A charged helix beside an exposed, largely hydrophobic strand poses two chemical problems at once: the charges need partners as water is displaced, and the strand needs both backbone hydrogen bonds and nonpolar cover. This is the site a nanobody faces on a response regulatory domain-containing protein from Spirochaetales. All structures and binding effects here are computed rather than measured, and they may be mistaken.

Target sequence: MKTIRNVLILVDEADTIKEVGRQLASYMAPVHVAIVDAADFAATDLLPADAYFLGCQEPHPARFCEVERVLKGINLAGRPCGLFTLSSKSAIEYLRSISQDAELAVFSEPLFFESLKPVDRAPKVKAWVHAVLGRS

Starting nanobody: QVQLVESGGGLVQVGGSLRLSCVVSGSISSDYNIGWYRQAPGKRREMVADIFSSGVLVYAGSVKGRFTISRDNAKKTSYLQMNNVKPEDTGVYYCRLEDDGDYWGQGTQVTVSS

Modelled complex:
């Protein structure tokens, strides 16, 4: 079983998506997390990470073009991946489509953050993060 | 009354190092997060590094491997060690503290010169 030490969180420009990313990171101890805007992404951001989270509020092909290009040309066989959004099914479908060729172990349940009642967010998001990372 | 005071900003040459400090005064929860944000002219304020009460360290991709955040809970102080600085690191650096509230410092200017 591979120990997860480094996590990459890829986000779009939406401040709310970036803040969800920070909240995800808060439940990942003990790891190092890089939060990277997709527009600033470089292939070298992928190499150190043992697990991945991809999030956006809307499909944004121009912002994610480098992410898509790199993921199509690399094999990340079996590394855990979680997909998240605020409320957009189309965002999840888009993130799944750009990640499918990299052989990531994409967790079957995406996170729809705004579908959670505020009182439930902390425990359910924590549980979801742990499920993606293979923790119980 | 919670106050955050940044210090340590200034002029630094490309490739050099600088250490920023943020001292927190006032009554805060023992479970607080503290981090550093920066704003370059004409750009939005962006996260640079966070250290959570849980011990998780978070970095912006642009600074990972070059900057190190740390905290001294007894002194209520956070440090940002900036190594191998680049021109794009120029900006005003703000300390941010989150407990039940959300607090910001006044900012300290970092200027990277070639």

Numbering runs sequentially along each chain and follows no antibody scheme. In the starting model, the target's helical Arg22 forms salt bridges with binder Asp50 (CDR2) and Glu98 (CDR3) and a hydrogen bond with framework Tyr37, while binder Arg44 pairs with target Asp15. The backbones of binder Leu57, Tyr59 and Gly61 hydrogen-bond to the target strand at Val33 and Ile35. Each round applies one or more swaps to the parent sequence, meaning the best design so far. Swaps always refer to the binder.

Round 1 is V56A, at a CDR2 valine that rests against Ala29 in a target loop. With this swap, predicted binding goes up. Alanine keeps the Ala29 contact, and two binder neighbors gain: Ser54 hydrogen-bonds to the backbone of target Ser26, and Val58 reaches target Ala25. The smaller side chain probably lets CDR2 settle closer. V56A joins the parent sequence.

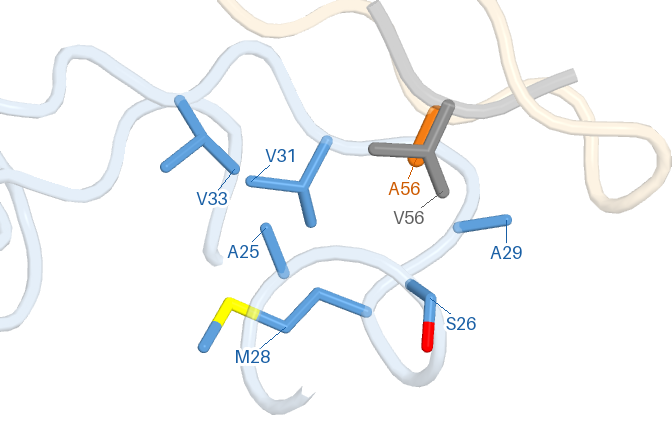
V56A near target Ala25, Ser26, Ala29 and Val33, with the old side chain gray, the new one orange and target residues blue. Dashes in these pictures mark polar contacts in a single prediction; the discussion ignores those that don't recur across predictions.

Round 2 tries L57Y. Leu57 lies against target His32 and shares a backbone hydrogen bond with target Val33. Against the parent sequence, the swap is predicted to make a poorer binder. The model cannot place the variant reliably, so its contacts are unknown. An aromatic ring may be awkward to fit where the two backbones meet, and Leu57 stays.

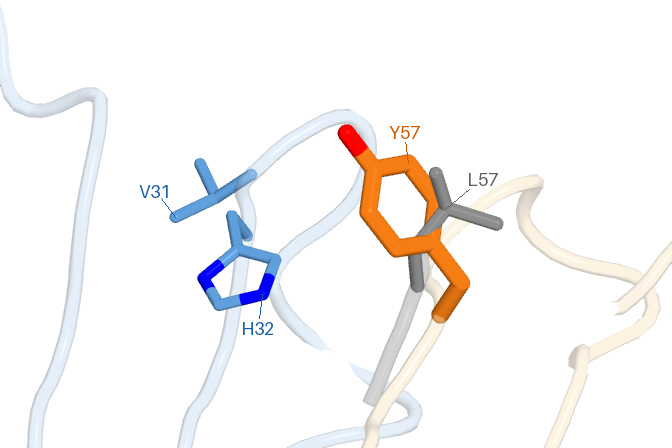
L57Y beside target Val31 and His32.

Round 3 brings R96D to CDR3, where Arg96 sits close to the like charge of target Arg22. The swap is a large setback for predicted binding, and no dependable complex emerges. Reversing the charge looks attractive on paper, but binder Asp50 and Glu98 already attend Arg22. Arg96 may help balance or position those acids, although its contacts with the target do not explain the result.

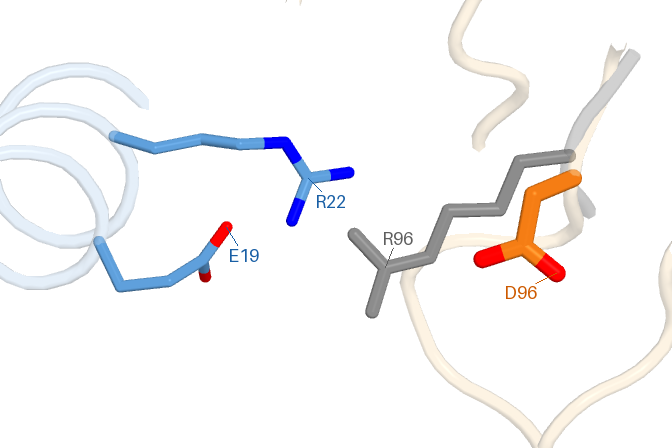
R96D overlaid on the parent's pose, with target Glu19 and Arg22.

Round 4 makes Y59F, at a CDR2 residue whose backbone bonds to target Val33 and Ile35. The variant is expected to bind about as tightly as the parent sequence. Phenylalanine keeps the same backbone bonds, which suggests that the hydroxyl contributes little. With nothing gained, Tyr59 is retained.

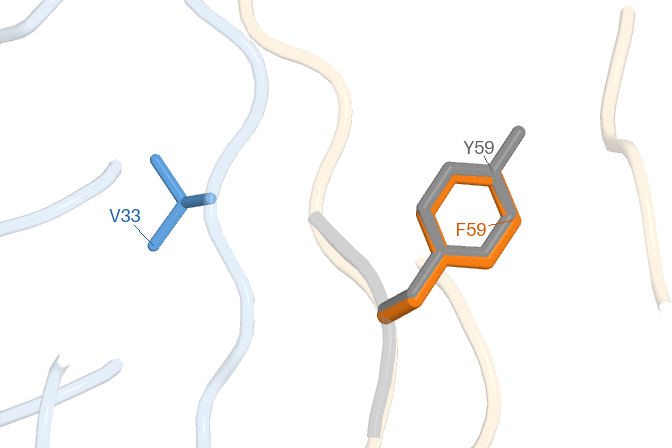
Y59F beside target Val33.

Round 5 combines F52Q+A56F in CDR2. Phe52 covers target Arg22 and Ser26, and Ala56 touches target Ala29. With both swaps present, modelled binding appears greatly diminished, and the binder's position becomes uncertain. Glutamine makes a nonpolar contact polar, while phenylalanine adds bulk where trimming helped earlier. Either could be responsible, and neither is kept.

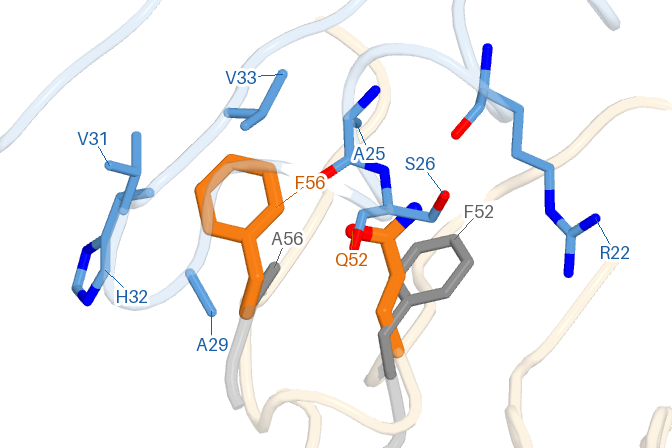
F52Q+A56F overlaid on the parent's pose, near target Arg22, Ser26, Ala29 and Val33.

Round 6 tests R96W, again replacing the arginine next to target Arg22. Predicted binding drops sharply, with no trustworthy arrangement of the two chains. Tryptophan could in principle stack against an arginine, but there is no evidence of that here. As with aspartate, losing Arg96 seems to cost more than relieving the repulsion gains.

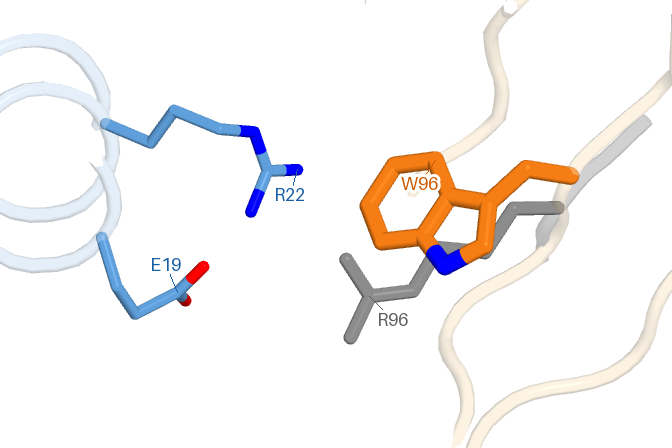
R96W with target Glu19 and Arg22.

Round 7 pairs F52N+S54L. Phe52 lies on target Arg22 and Ser26, and Ser54 hydrogen-bonds to the Ser26 backbone. The pair is predicted to leave a far poorer binder, whose docking is unresolved. Asparagine may be too short and polar to cover the helix, and leucine cannot make serine's side-chain hydrogen bond. The two effects cannot be separated, and the parent sequence stands.

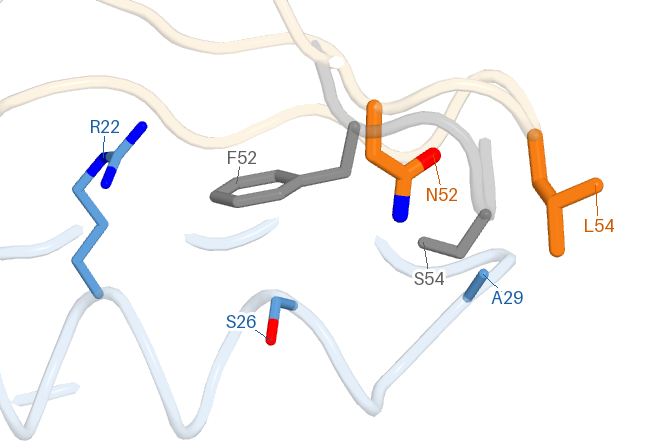
F52N+S54L overlaid on the parent's pose, with target Arg22, Ser26 and Ala29.

Round 8 is R96I, at the CDR3 arginine that shares its charge with nearby target Arg22. This is a major setback in the prediction, again without a settled binding mode. Acidic, aromatic and aliphatic replacements all fare badly, which points to a need for arginine itself, perhaps in organizing the binder's own surface. Arg96 remains.

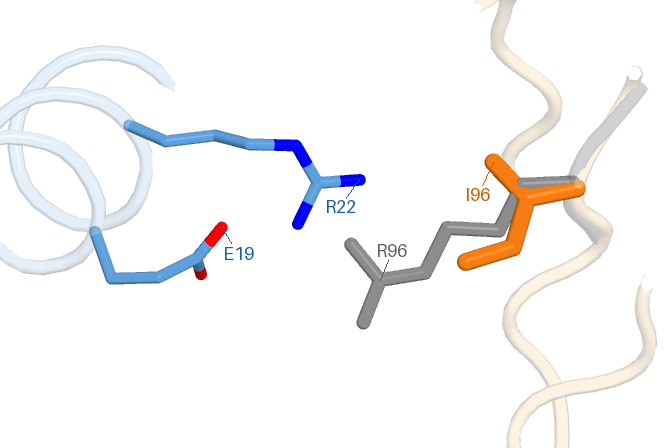
R96I overlaid on the parent's pose, with target Glu19 and Arg22.

Round 9 introduces V58L+E98W. Val58 in CDR2 contacts target Ala25, Val33 and Ile35, and Glu98 forms a salt bridge with target Arg22. Following these swaps, the binder is expected to hold the target much less tightly, and the model finds no convincing fit. Tryptophan cannot supply the salt bridge, and leucine may crowd the space between helix and strand. Both are dropped, with their shares of the loss unknown.

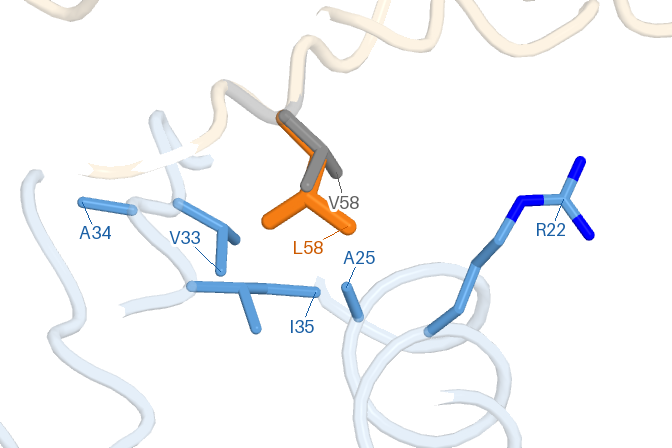
V58L from V58L+E98W, overlaid on the parent's pose, near target Ala25, Val33 and Ile35.

Round 10 applies A56Y to the alanine touching target Ala29. Computed binding appears strongly diminished, and the variant has no reliable placement. This time the ring at position 56 arrives alone. With alanine outperforming valine, and both designs with a ring there faring badly, limited room against the target loop is the likely explanation. Ala56 stays.

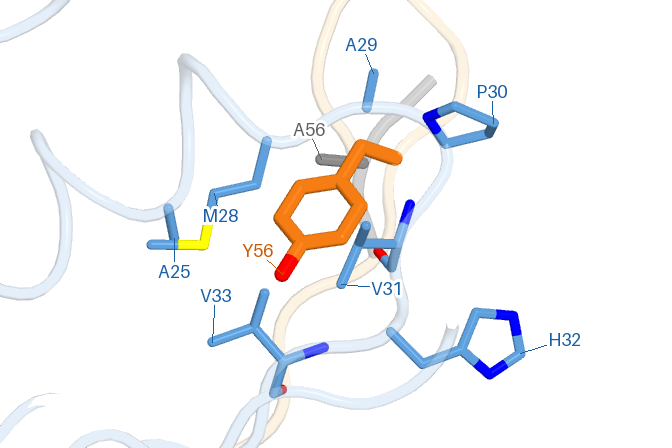
A56Y overlaid on the parent's pose, near target Ala25 and the stretch from Met28 to Val33.

Round 11 tries F52Y, adding a hydroxyl to the ring that covers target Arg22 and Ser26. Predicted binding falls steeply, and the complex is too uncertain to read contacts from. So large an effect from one added oxygen suggests a snug site, where the hydroxyl either clashes or is buried without a partner. The swap is set aside.

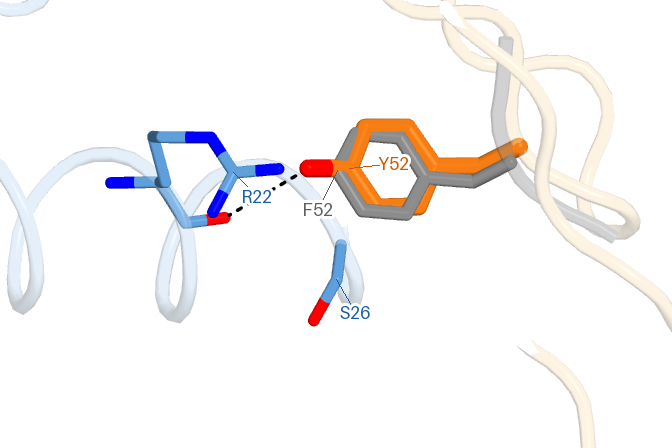
F52Y with target Arg22 and Ser26.

Round 12 makes D50S. Asp50 lies against target Arg22 and forms a salt bridge with it. Compared with the parent sequence, the result is a poorer predicted binder. Ser50 holds no consistent contact with the target, and binder Phe52 also loses touch with Arg22. The carboxylate probably both offsets the arginine's charge and holds it in place for its neighbors, so Asp50 is kept.

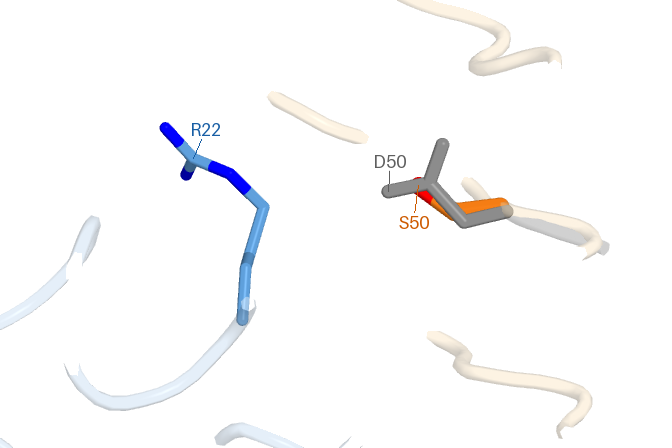
D50S beside target Arg22.

Round 13 combines D50S+S54G, replacing the salt-bridge partner of target Arg22 and the serine bonded to the target's Ser26 backbone. Together they are a setback for modelled binding. Ser50 now hydrogen-bonds to Arg22, but Phe52 again loses its contact with that residue, and Gly54 only grazes target Ala29 and Pro30. A neutral hydrogen bond seems a poor substitute for the charge pair, though glycine may add to the cost. Neither swap carries forward.

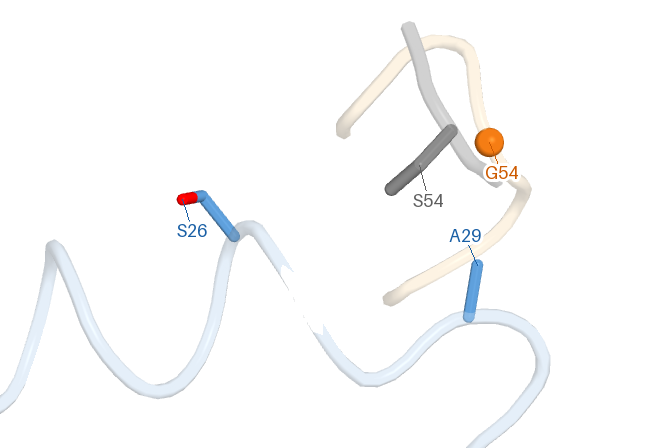
S54G from D50S+S54G, with target Ser26 and Ala29.

Round 14 tests F52L+L57G. Phe52 sits on target Arg22 and Ser26, while Leu57 touches target His32 and bonds to the Val33 backbone. The variant is predicted to bind far less tightly and cannot be docked with any certainty. Glycine may loosen the segment that pairs with the strand, and branched leucine may fit the helix poorly, but neither is tested alone. The parent sequence is unchanged.

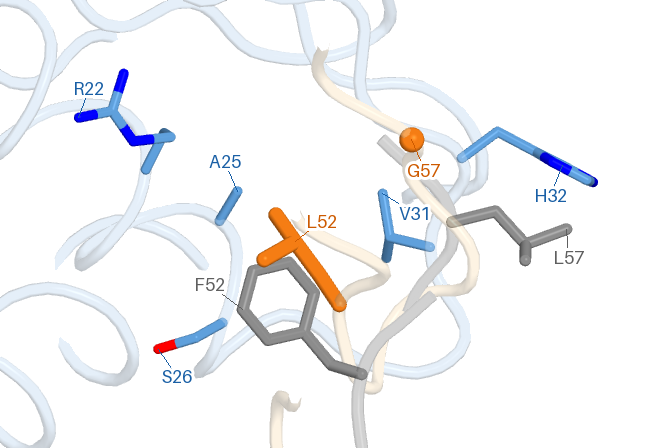
F52L+L57G near target Arg22, Ser26, Val31 and His32.

Round 15 brings S54M+L57I. Ser54 bonds to the backbone of target Ser26, and Leu57 meets target His32 and Val33. In the presence of both, predicted binding appears enhanced. Met54 gives up the hydrogen bond and reaches target Tyr27 and Lys126, while Ile57 bonds through its backbone to target Val31 as well as Val33.

Elsewhere, binder Phe52 gains target Ala25, Val58 loses it, and Ala56 leaves Ala29. Asp50 lies less closely against Arg22 but keeps its salt bridge. Methionine's reach and isoleucine's preference for a strand conformation could both contribute, so the credit belongs to the pair, which joins the parent sequence.

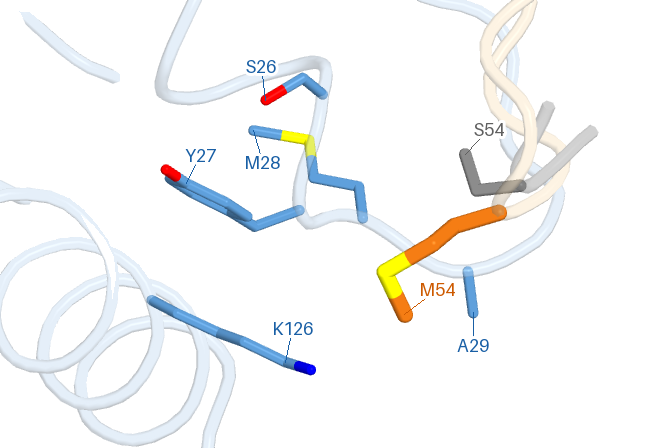
S54M from S54M+L57I, near target Ser26, Tyr27 and Lys126.

Round 16 is F52M, at the ring now touching target Arg22, Ala25 and Ser26. With this swap, computed binding goes up. Met52 touches the same residues, so the contacts alone do not explain the gain. A flexible, unbranched, nonpolar chain may follow the helix surface better than a rigid ring or the polar and branched replacements tried earlier, although those were made in a different parent. F52M is carried forward.

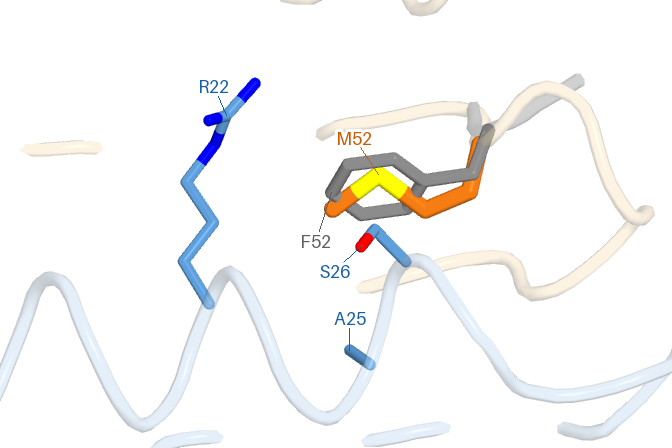
F52M with target Arg22, Ala25 and Ser26.

Round 17 applies Y59D to the tyrosine whose backbone pairs with target Val33 and Ile35. It is predicted to leave a poorer binder than the parent sequence. Asp59 loses those bonds and only brushes target His32 and Val33. Binder Ala56 gains a backbone bond to target Met28 and Ile57 touches His32, but framework Arg44 and Met47 lose target Asp15 and Ile35, respectively. Aspartate favors strands less than tyrosine or phenylalanine does, which may unsettle the pairing and shift the binder. Tyr59 stays.

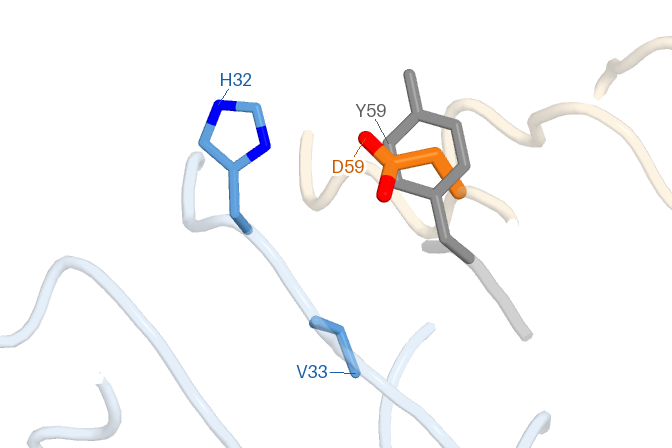
Y59D beside target His32 and Val33.

The best design overall comes from round 16 and carries F52M+S54M+V56A+L57I, all in CDR2. Its interface is modelled with confidence, and its predicted binding is far better than that of the starting nanobody.

Final nanobody: QVQLVESGGGLVQVGGSLRLSCVVSGSISSDYNIGWYRQAPGKRREMVADIMSMGAIVYAGSVKGRFTISRDNAKKTSYLQMNNVKPEDTGVYYCRLEDDGDYWGQGTQVTVSS

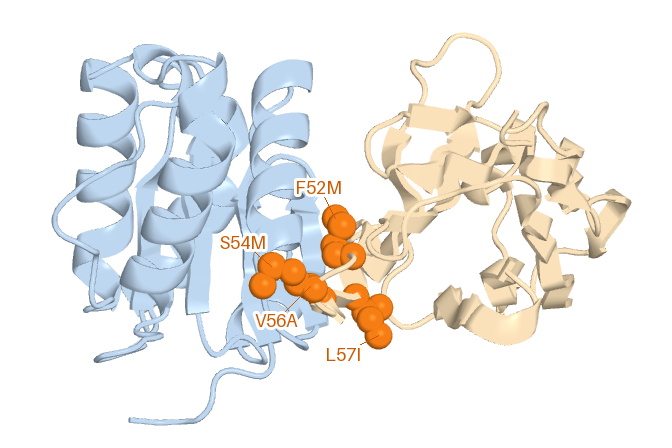
The whole final complex, with the target pale blue, the binder pale orange and side chains that differ from the start as orange spheres.

Against this target, the predictions favor a binder that pairs with the strand and surrounds Arg22 with polar partners. Binder positions 57, 59 and 61 supply backbone bonds to target Val31, Val33 and Ile35, with isoleucine at 57 and either tyrosine or phenylalanine at 59. Binder Val58 and Met47 cover the strand's nonpolar side chains. Target Arg22 is best served by an acid at 50, accompanied by Glu98 and Tyr37, while binder Arg44 pairs with target Asp15. Arg96 is worth keeping despite its apparent repulsion.

Over the helix and loop, the favored side chains are flexible and nonpolar or else small: methionine at 52, methionine at 54 in company with Ile57, and alanine at 56, which ends up against target Met28. The predictions argue against tyrosine at 52, 56 or 57, serine at 50, aspartate at 59, and every replacement tried for Arg96. Polar amides at 52, glycine at 54 or 57 and tryptophan at 98 also warrant caution, though they appear only in combined swaps.